The target is a DUF2642 domain-containing protein from Domibacillus.

Target sequence: MSSSSQDDQNIEHQEKRCDCCCIPGLESELKKLESQVISVITKSDIEFTGRLIRVDSYILVLKDIDEPTPTFIYISLCEISAFIFITPLNS

Starting minibinder: QKLYKLFFRIGDFRVYISVPAENEEEYLELKRALGEFSGSPVSDIRTVIKIIRRFRRRRRRRRR

Here is the predicted structure of the unmutated complex.
């Protein structure tokens, strides 16, 4: 395991938070859904549905599953109004 | 803002909805709106998405 610590540098560098990104747990909850198909509704009232490819501190990336060509959608975490995950009941 | 989570069963599916909201009142109003439509034969995710979009749009225009 690497000995480098992200906390020391990132915490000190990011003591200031933007108001739109100050939602506790947003990134971590989205990361739990990586590789799953989700729907995201933005603050501009647009719905995107796709497979969640990755999430970082600033954005998420969806792959459109309905298009024959690969289409990737980049959404700022600050623009998220809601996100939805659906799974079969038999968990 | 906080991240609020809602859980519903629609047919043979579990539906998990996560909503950033400014306050508890906004969350409770959304939960009630979704409950009104999920208590009967609401059968698909598109209806749930429409309710969320309509509710979020109305909240931006109206205060209280």
């Amino acid at each position: 395991m690497s000995s480098s610590s992200q906390d020391d540098q990132n915490i000190e560098h990011q003591e200031k938070r933007c108001d739109c990104c100050c939602i506790p747990g947003l990134e971590s909850e989205l990361k739990k859904l990586e590789s799953q198909v989700i729907s995201v509704i933005t603050k501009s009232d647009i719905e995107f549905t796709g497979r969640l490819i990755r999430v970082d501190s600033y954005i998420l990336v969806l792959k459109d599953i309905d298009e024959p060509t690969p289409t990737f959608i980049y959404i700022s975490l600050c623009e998220i109004s809601a996100f939805i995950f659906i799974t079969p009941l038999n968990s | 803002q906080k991240l609020y989570k809602l859980f519903f069963r629609i047919g043979d599916f579990r539906v998990y909805i996560s909503v950033p909201a400014e306050n508890e009142e906004e969350y409770l109003e959304l939960k009630r709106a979704l409950g009104e439509f999920s208590g009967s034969p609401v059968s698909d995710i598109r209806t749930v998405i429409k309710i969320i979009r309509r509710f979020r749009r109305r909240r931006r225009r109206r205060r209280r």

Every structure here, and every gain, loss or tie, is a computational estimate rather than a measurement.

The first round makes three substitutions in the starting binder, our initial baseline: F13S, V19N and I49K. I'd call the trio a heavy loser for predicted binding. F13, on the binder's second strand, packs against target I86 and P88, while V19 grazes target S81 and A82. I49, on its second helix, meets target I41, E47 and I84. The variant has no reliable pose. Making three hydrophobic positions polar may cost too much packing, but no single change can be blamed.

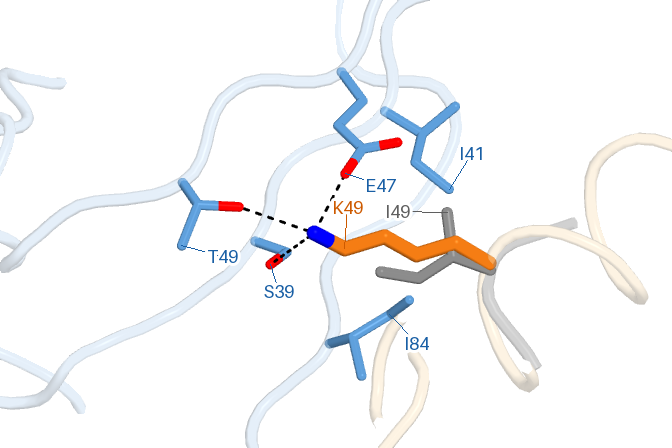
I49K near target I41, E47 and I84, with the old side chain gray, the new one orange and target residues blue. Throughout, dashed lines are the polar contacts of just the one model drawn; the text follows the consensus of the predictions, so the two can differ.

In terms of predicted binding, I17F is a long step backward from the baseline. I17 sits mid-strand against target I84, and with phenylalanine the model finds no convincing placement for the binder. Both residues are hydrophobic, so the likely problem is a ring too bulky for the space.

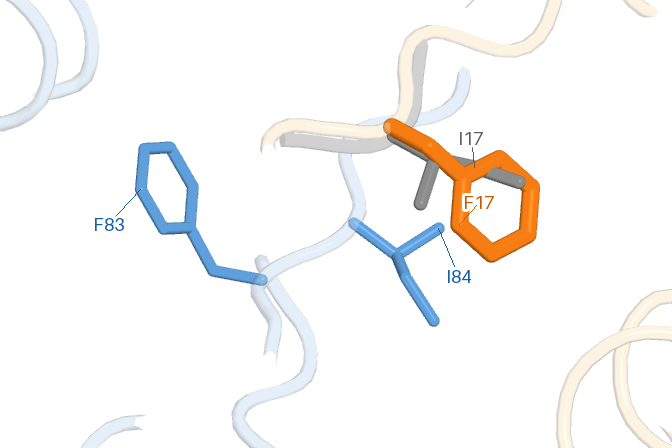
I17F, laid onto the earlier pose, beside target F83 and I84.

The modelled interface after V15A is plausibly far less stable. V15, on the same strand, rests against target I86, and the alanine variant has no trustworthy pose. Losing two methyl groups probably leaves a gap, and alanine also favors strands less than valine does.

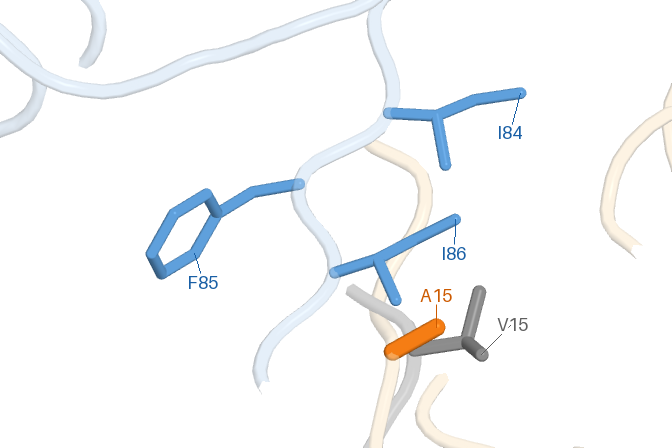
V15A beside target I84, F85 and I86.

Next come K2R, L3E and Y16D, and this variant is predicted to bind far less strongly than the baseline. On the binder's first strand, K2 only brushes target I23, while L3 packs against target L26 and E29. Y16 both packs on target F85 and pairs with its backbone. No dependable pose remains. Acids seem poorly suited to these largely hydrophobic contacts, though the effects cannot be separated.

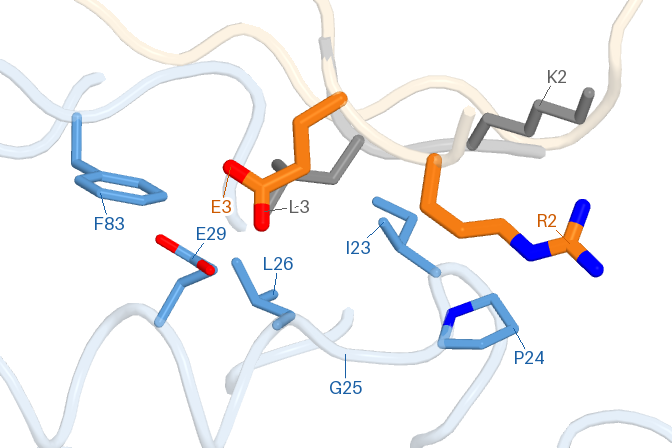
L3E and K2R near target I23, L26, E29 and F83.

Carrying S18F, P20I and I52V, the binder is predicted to bind better than the baseline. F18 keeps serine's backbone hydrogen bonding and packing with target F83, now with a larger surface. P20 touches only target I23, whereas I20 also reaches target L26 and I80 and forms a backbone hydrogen bond with target S81. Proline has no amide hydrogen to donate, so replacing it may extend the strand pairing. On the helix, V52 keeps target I41 but lets go of I84, and binder R53 gains a salt bridge to target E47. The three share the credit and form the new baseline.

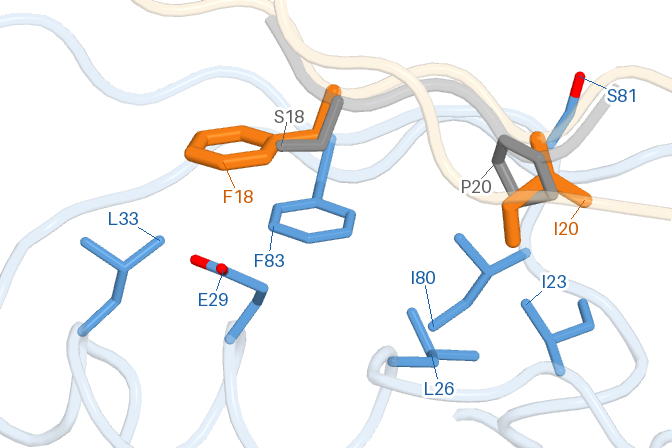
P20I and S18F among target I23, L26, I80, S81 and F83.

I'd call V19L neutral for predicted binding. Like valine, leucine barely reaches target S81 and A82, so its extra carbon seems to add little. Elsewhere, binder R46 gains a salt bridge to target E47 and V52 touches target I84, without net benefit. V19 stays.

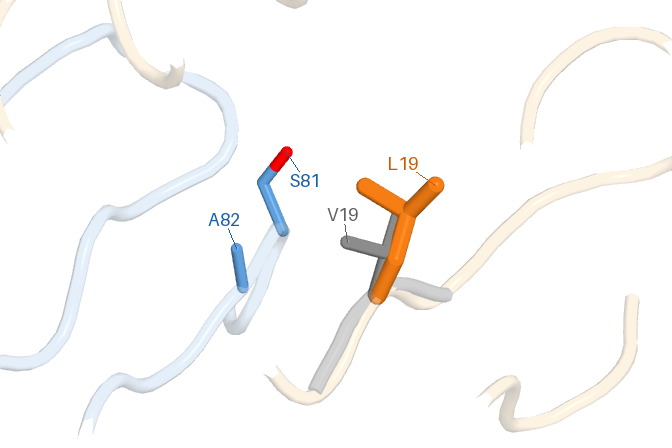
V19L beside target S81 and A82.

In terms of predicted binding, R56L is an improvement over the baseline. The helix arginine hydrogen-bonds to target S81. Leucine instead packs against both S81 and target I41, and binder V19 settles onto target A82. A compact hydrophobic side chain probably suits the surface around I41 better than a long, charged one. L56 joins the baseline.

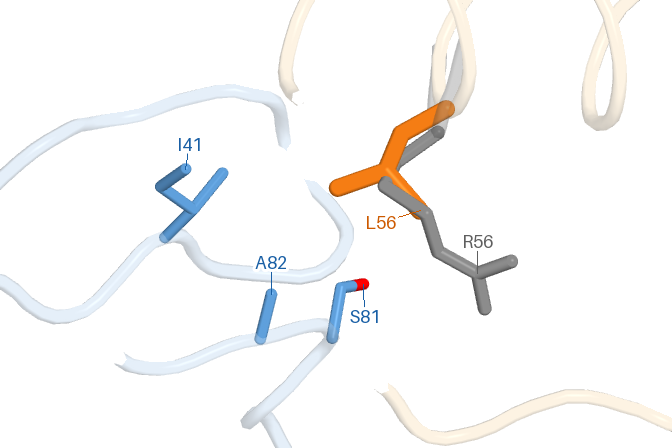
R56L near target I41, S81 and A82.

The modelled interface after R9E is plausibly as stable as before. Either side chain on the binder's first strand leans on target L89. That contact presumably uses the carbon portion of the residue, which would explain why reversing the charge matters little. R9 stays.

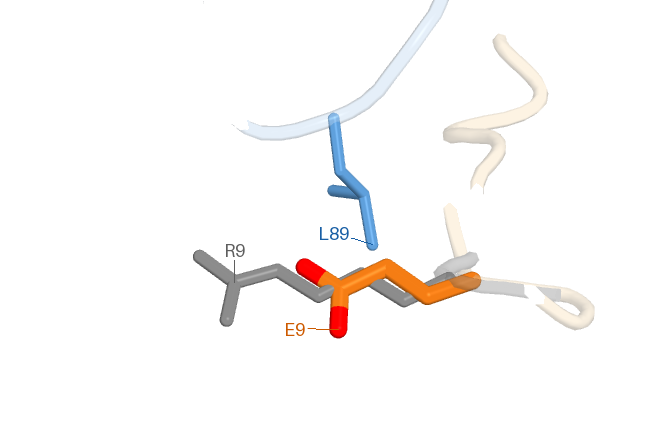
R9E beside target L89.

The F13L variant is expected to bind about as strongly as the baseline. Leucine keeps the contact with target I86 but loses the one with P88. This suggests that an aromatic ring is optional as long as I86 is covered. F13 remains.

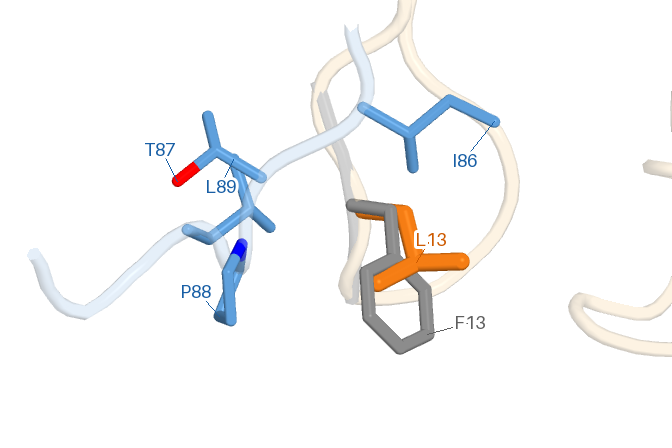
F13L near target I86 and P88.

Carrying F18Y, the binder is predicted to bind like the baseline. By now F18 packs against target E29, L33 and F83, and tyrosine keeps these contacts along with the backbone pairing to F83. The added hydroxyl makes no new hydrogen bond to the target, so the ring appears to do the work. F18 is retained.

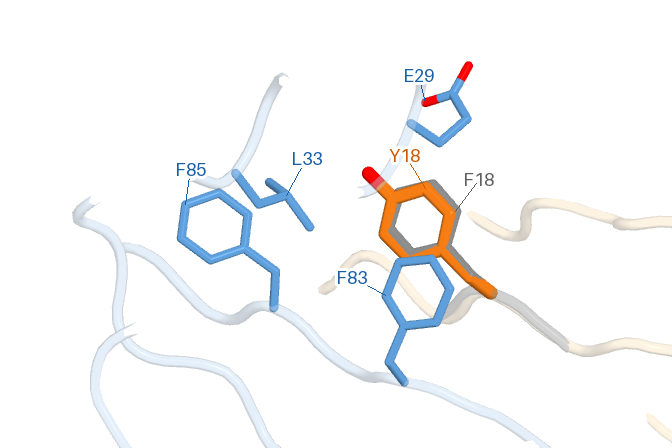
F18Y among target E29, L33 and F83.

I'd call I17V a winner for predicted binding. Both residues pack against target I84, so the contacts alone do not explain the gain. Taken with the large loss for phenylalanine, it suggests a tight space that prefers a small, branched side chain. V17 enters the baseline.

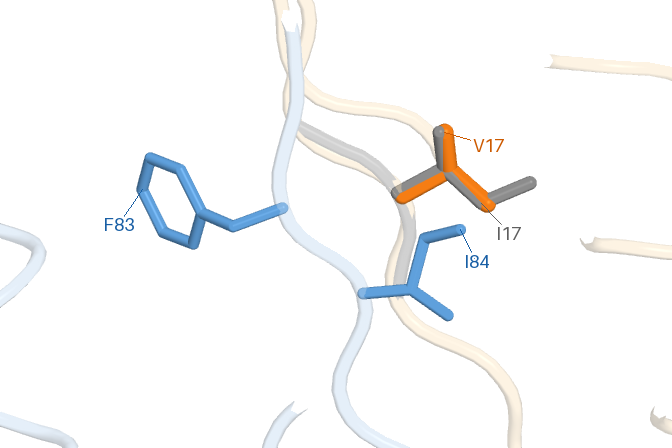
I17V beside target F83 and I84.

In terms of predicted binding, the combination of R14K, I20L and V52W is a major step backward. K14 keeps its backbone pairing with target T87. L20 loses target L26 while picking up packing on S81, and W52 touches target I41 and I84 as valine does. Around them, binder F13, V19 and I49 lose their packing on target P88, A82 and I84, respectively. The bulky tryptophan may be prying the surfaces apart, but it is not tested alone.

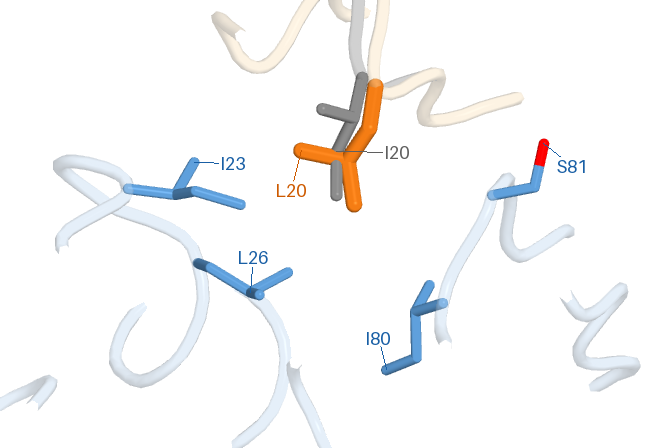
I20L among target I23, L26, I80 and S81.

The modelled interface after F13K, V17I and R53K is plausibly much less stable. K13 loses target P88 and brings a charge near hydrophobic I86. I17 still meets target I84 but undoes the previous gain. R53, on the helix, forms salt bridges with target D45 and E47 and a hydrogen bond to the D45 backbone. K53 keeps none of these, only packing against target I41 and D45. Lysine evidently does not reproduce arginine's network in this model, although all three changes may contribute.

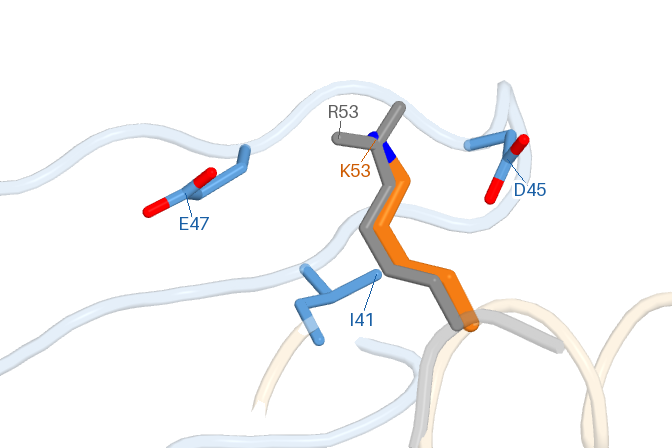
R53K near target I41, D45 and E47.

The D12P variant is predicted to bind as strongly as the baseline. This binder loop position makes a backbone hydrogen bond with target L89, which survives the substitution. Proline can still accept such a bond through its carbonyl, so the side chain seems to matter little. D12 stays.

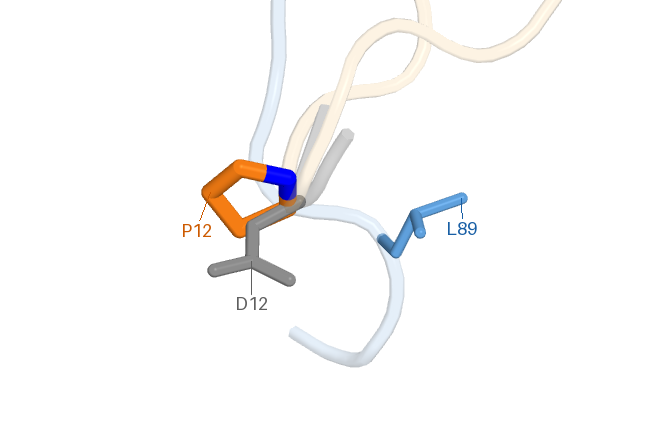
D12P beside target L89.

Carrying R14D, I20H and I49K, the binder is predicted to bind worse than the baseline. D14 preserves the contacts with target T87 and L89. H20 trades packing on target I80 for a hydrogen bond to its backbone, placing a polar ring beside hydrophobic I23 and L26. K49 gives up target I84 for a hydrogen bond with target S39 and a salt bridge with E47. Binder F18 also loses target L33. The new polar bonds apparently do not repay the combined cost.

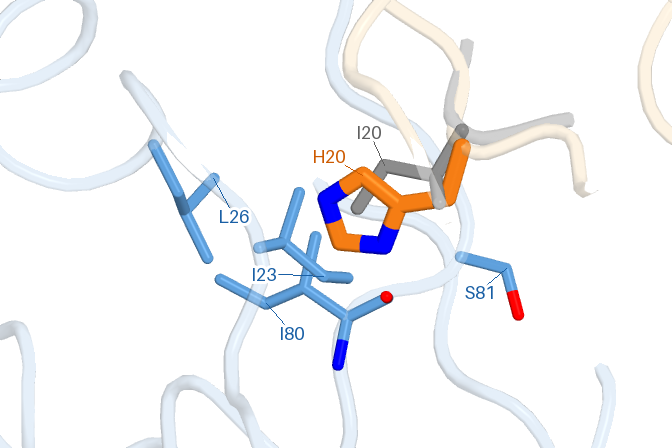
I20H among target I23, L26, I80 and S81.

I'd call Y16F neutral for predicted binding. Phenylalanine retains both the packing and the backbone pairing with target F85, so the hydroxyl looks dispensable. Binder R14 gains packing on target T87, while F18 slips off target L33. Y16 is kept.

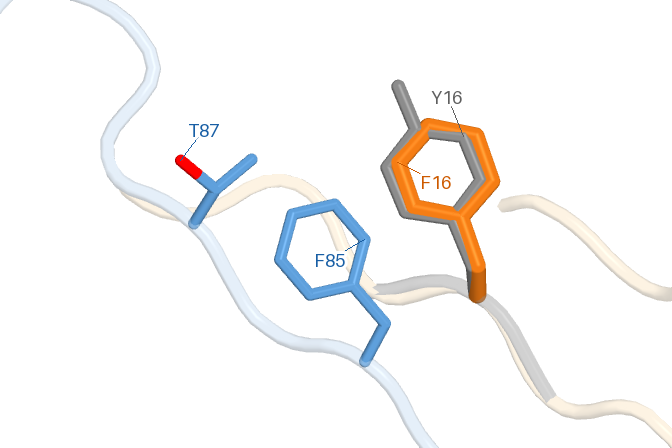
Y16F beside target F85 and T87.

In terms of predicted binding, R53Y is a step backward from the baseline. Tyrosine still packs on target I41 and hydrogen-bonds to the backbone of target D45, but it cannot form the salt bridges to D45 and E47. Binder R57 also loses its bridge to D45, while R60 gains one. This single substitution suggests that arginine's charge pairing with the two acids matters, so R53 stays.

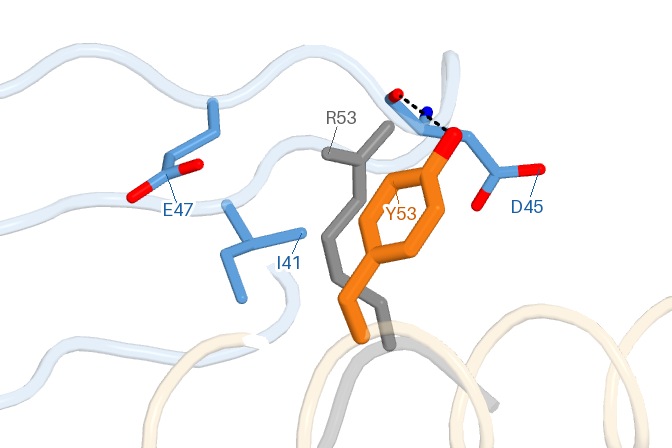
R53Y near target I41, D45 and E47.

The modelled interface after I49K alone is plausibly as stable as before. Lysine again exchanges packing on target I84 for bonds to target S39 and E47, and the trade seems even. The earlier loss on this same baseline therefore more likely involves R14D, I20H or their combination with the lysine. I49 is retained.

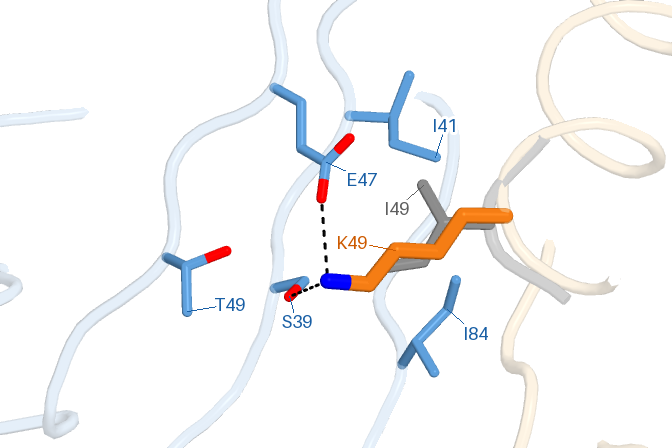
I49K near target S39, E47 and I84.

The best design overall carries I17V, S18F, P20I, I52V and R56L. It has a confidently modelled interface and is predicted to bind far better than the starting binder.

Final minibinder: QKLYKLFFRIGDFRVYVFVIAENEEEYLELKRALGEFSGSPVSDIRTVIKIVRRFLRRRRRRRR

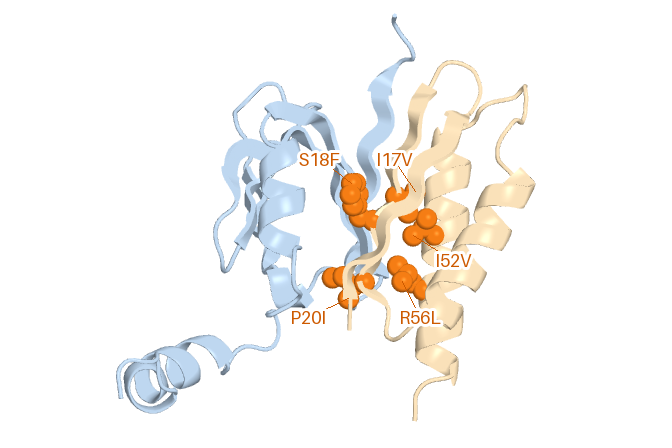
The final complex, with the target pale blue, the binder pale orange and side chains that differ from the start as orange spheres.

For this target, the predictions favor a binder strand that pairs with the target backbone at S81, F83, F85 and T87, continuing into a loop contact at L89. Its side chains should be hydrophobic and well sized. That means phenylalanine or leucine at binder position 13, valine at 15 and 17 against target I86 and I84, and aromatic rings at 16 and 18 against target F85 and F83. Isoleucine at 20, gained as part of a group, covers target I23, L26 and I80.

On the binder's helix, the predictions favor leucine at 56, alongside V52, against target I41, and arginine at 53 to bridge target D45 and E47. Binder positions 9, 12, 19 and 49 each tolerate the replacement tested alone. The clearest things to avoid are shrinking binder position 15 to alanine, putting a bulky ring at 17 and removing the charge at 53. Polar residues at 3, 13, 16 or 20 and tryptophan at 52 are also suspect, though they appear only in combinations predicted to lose.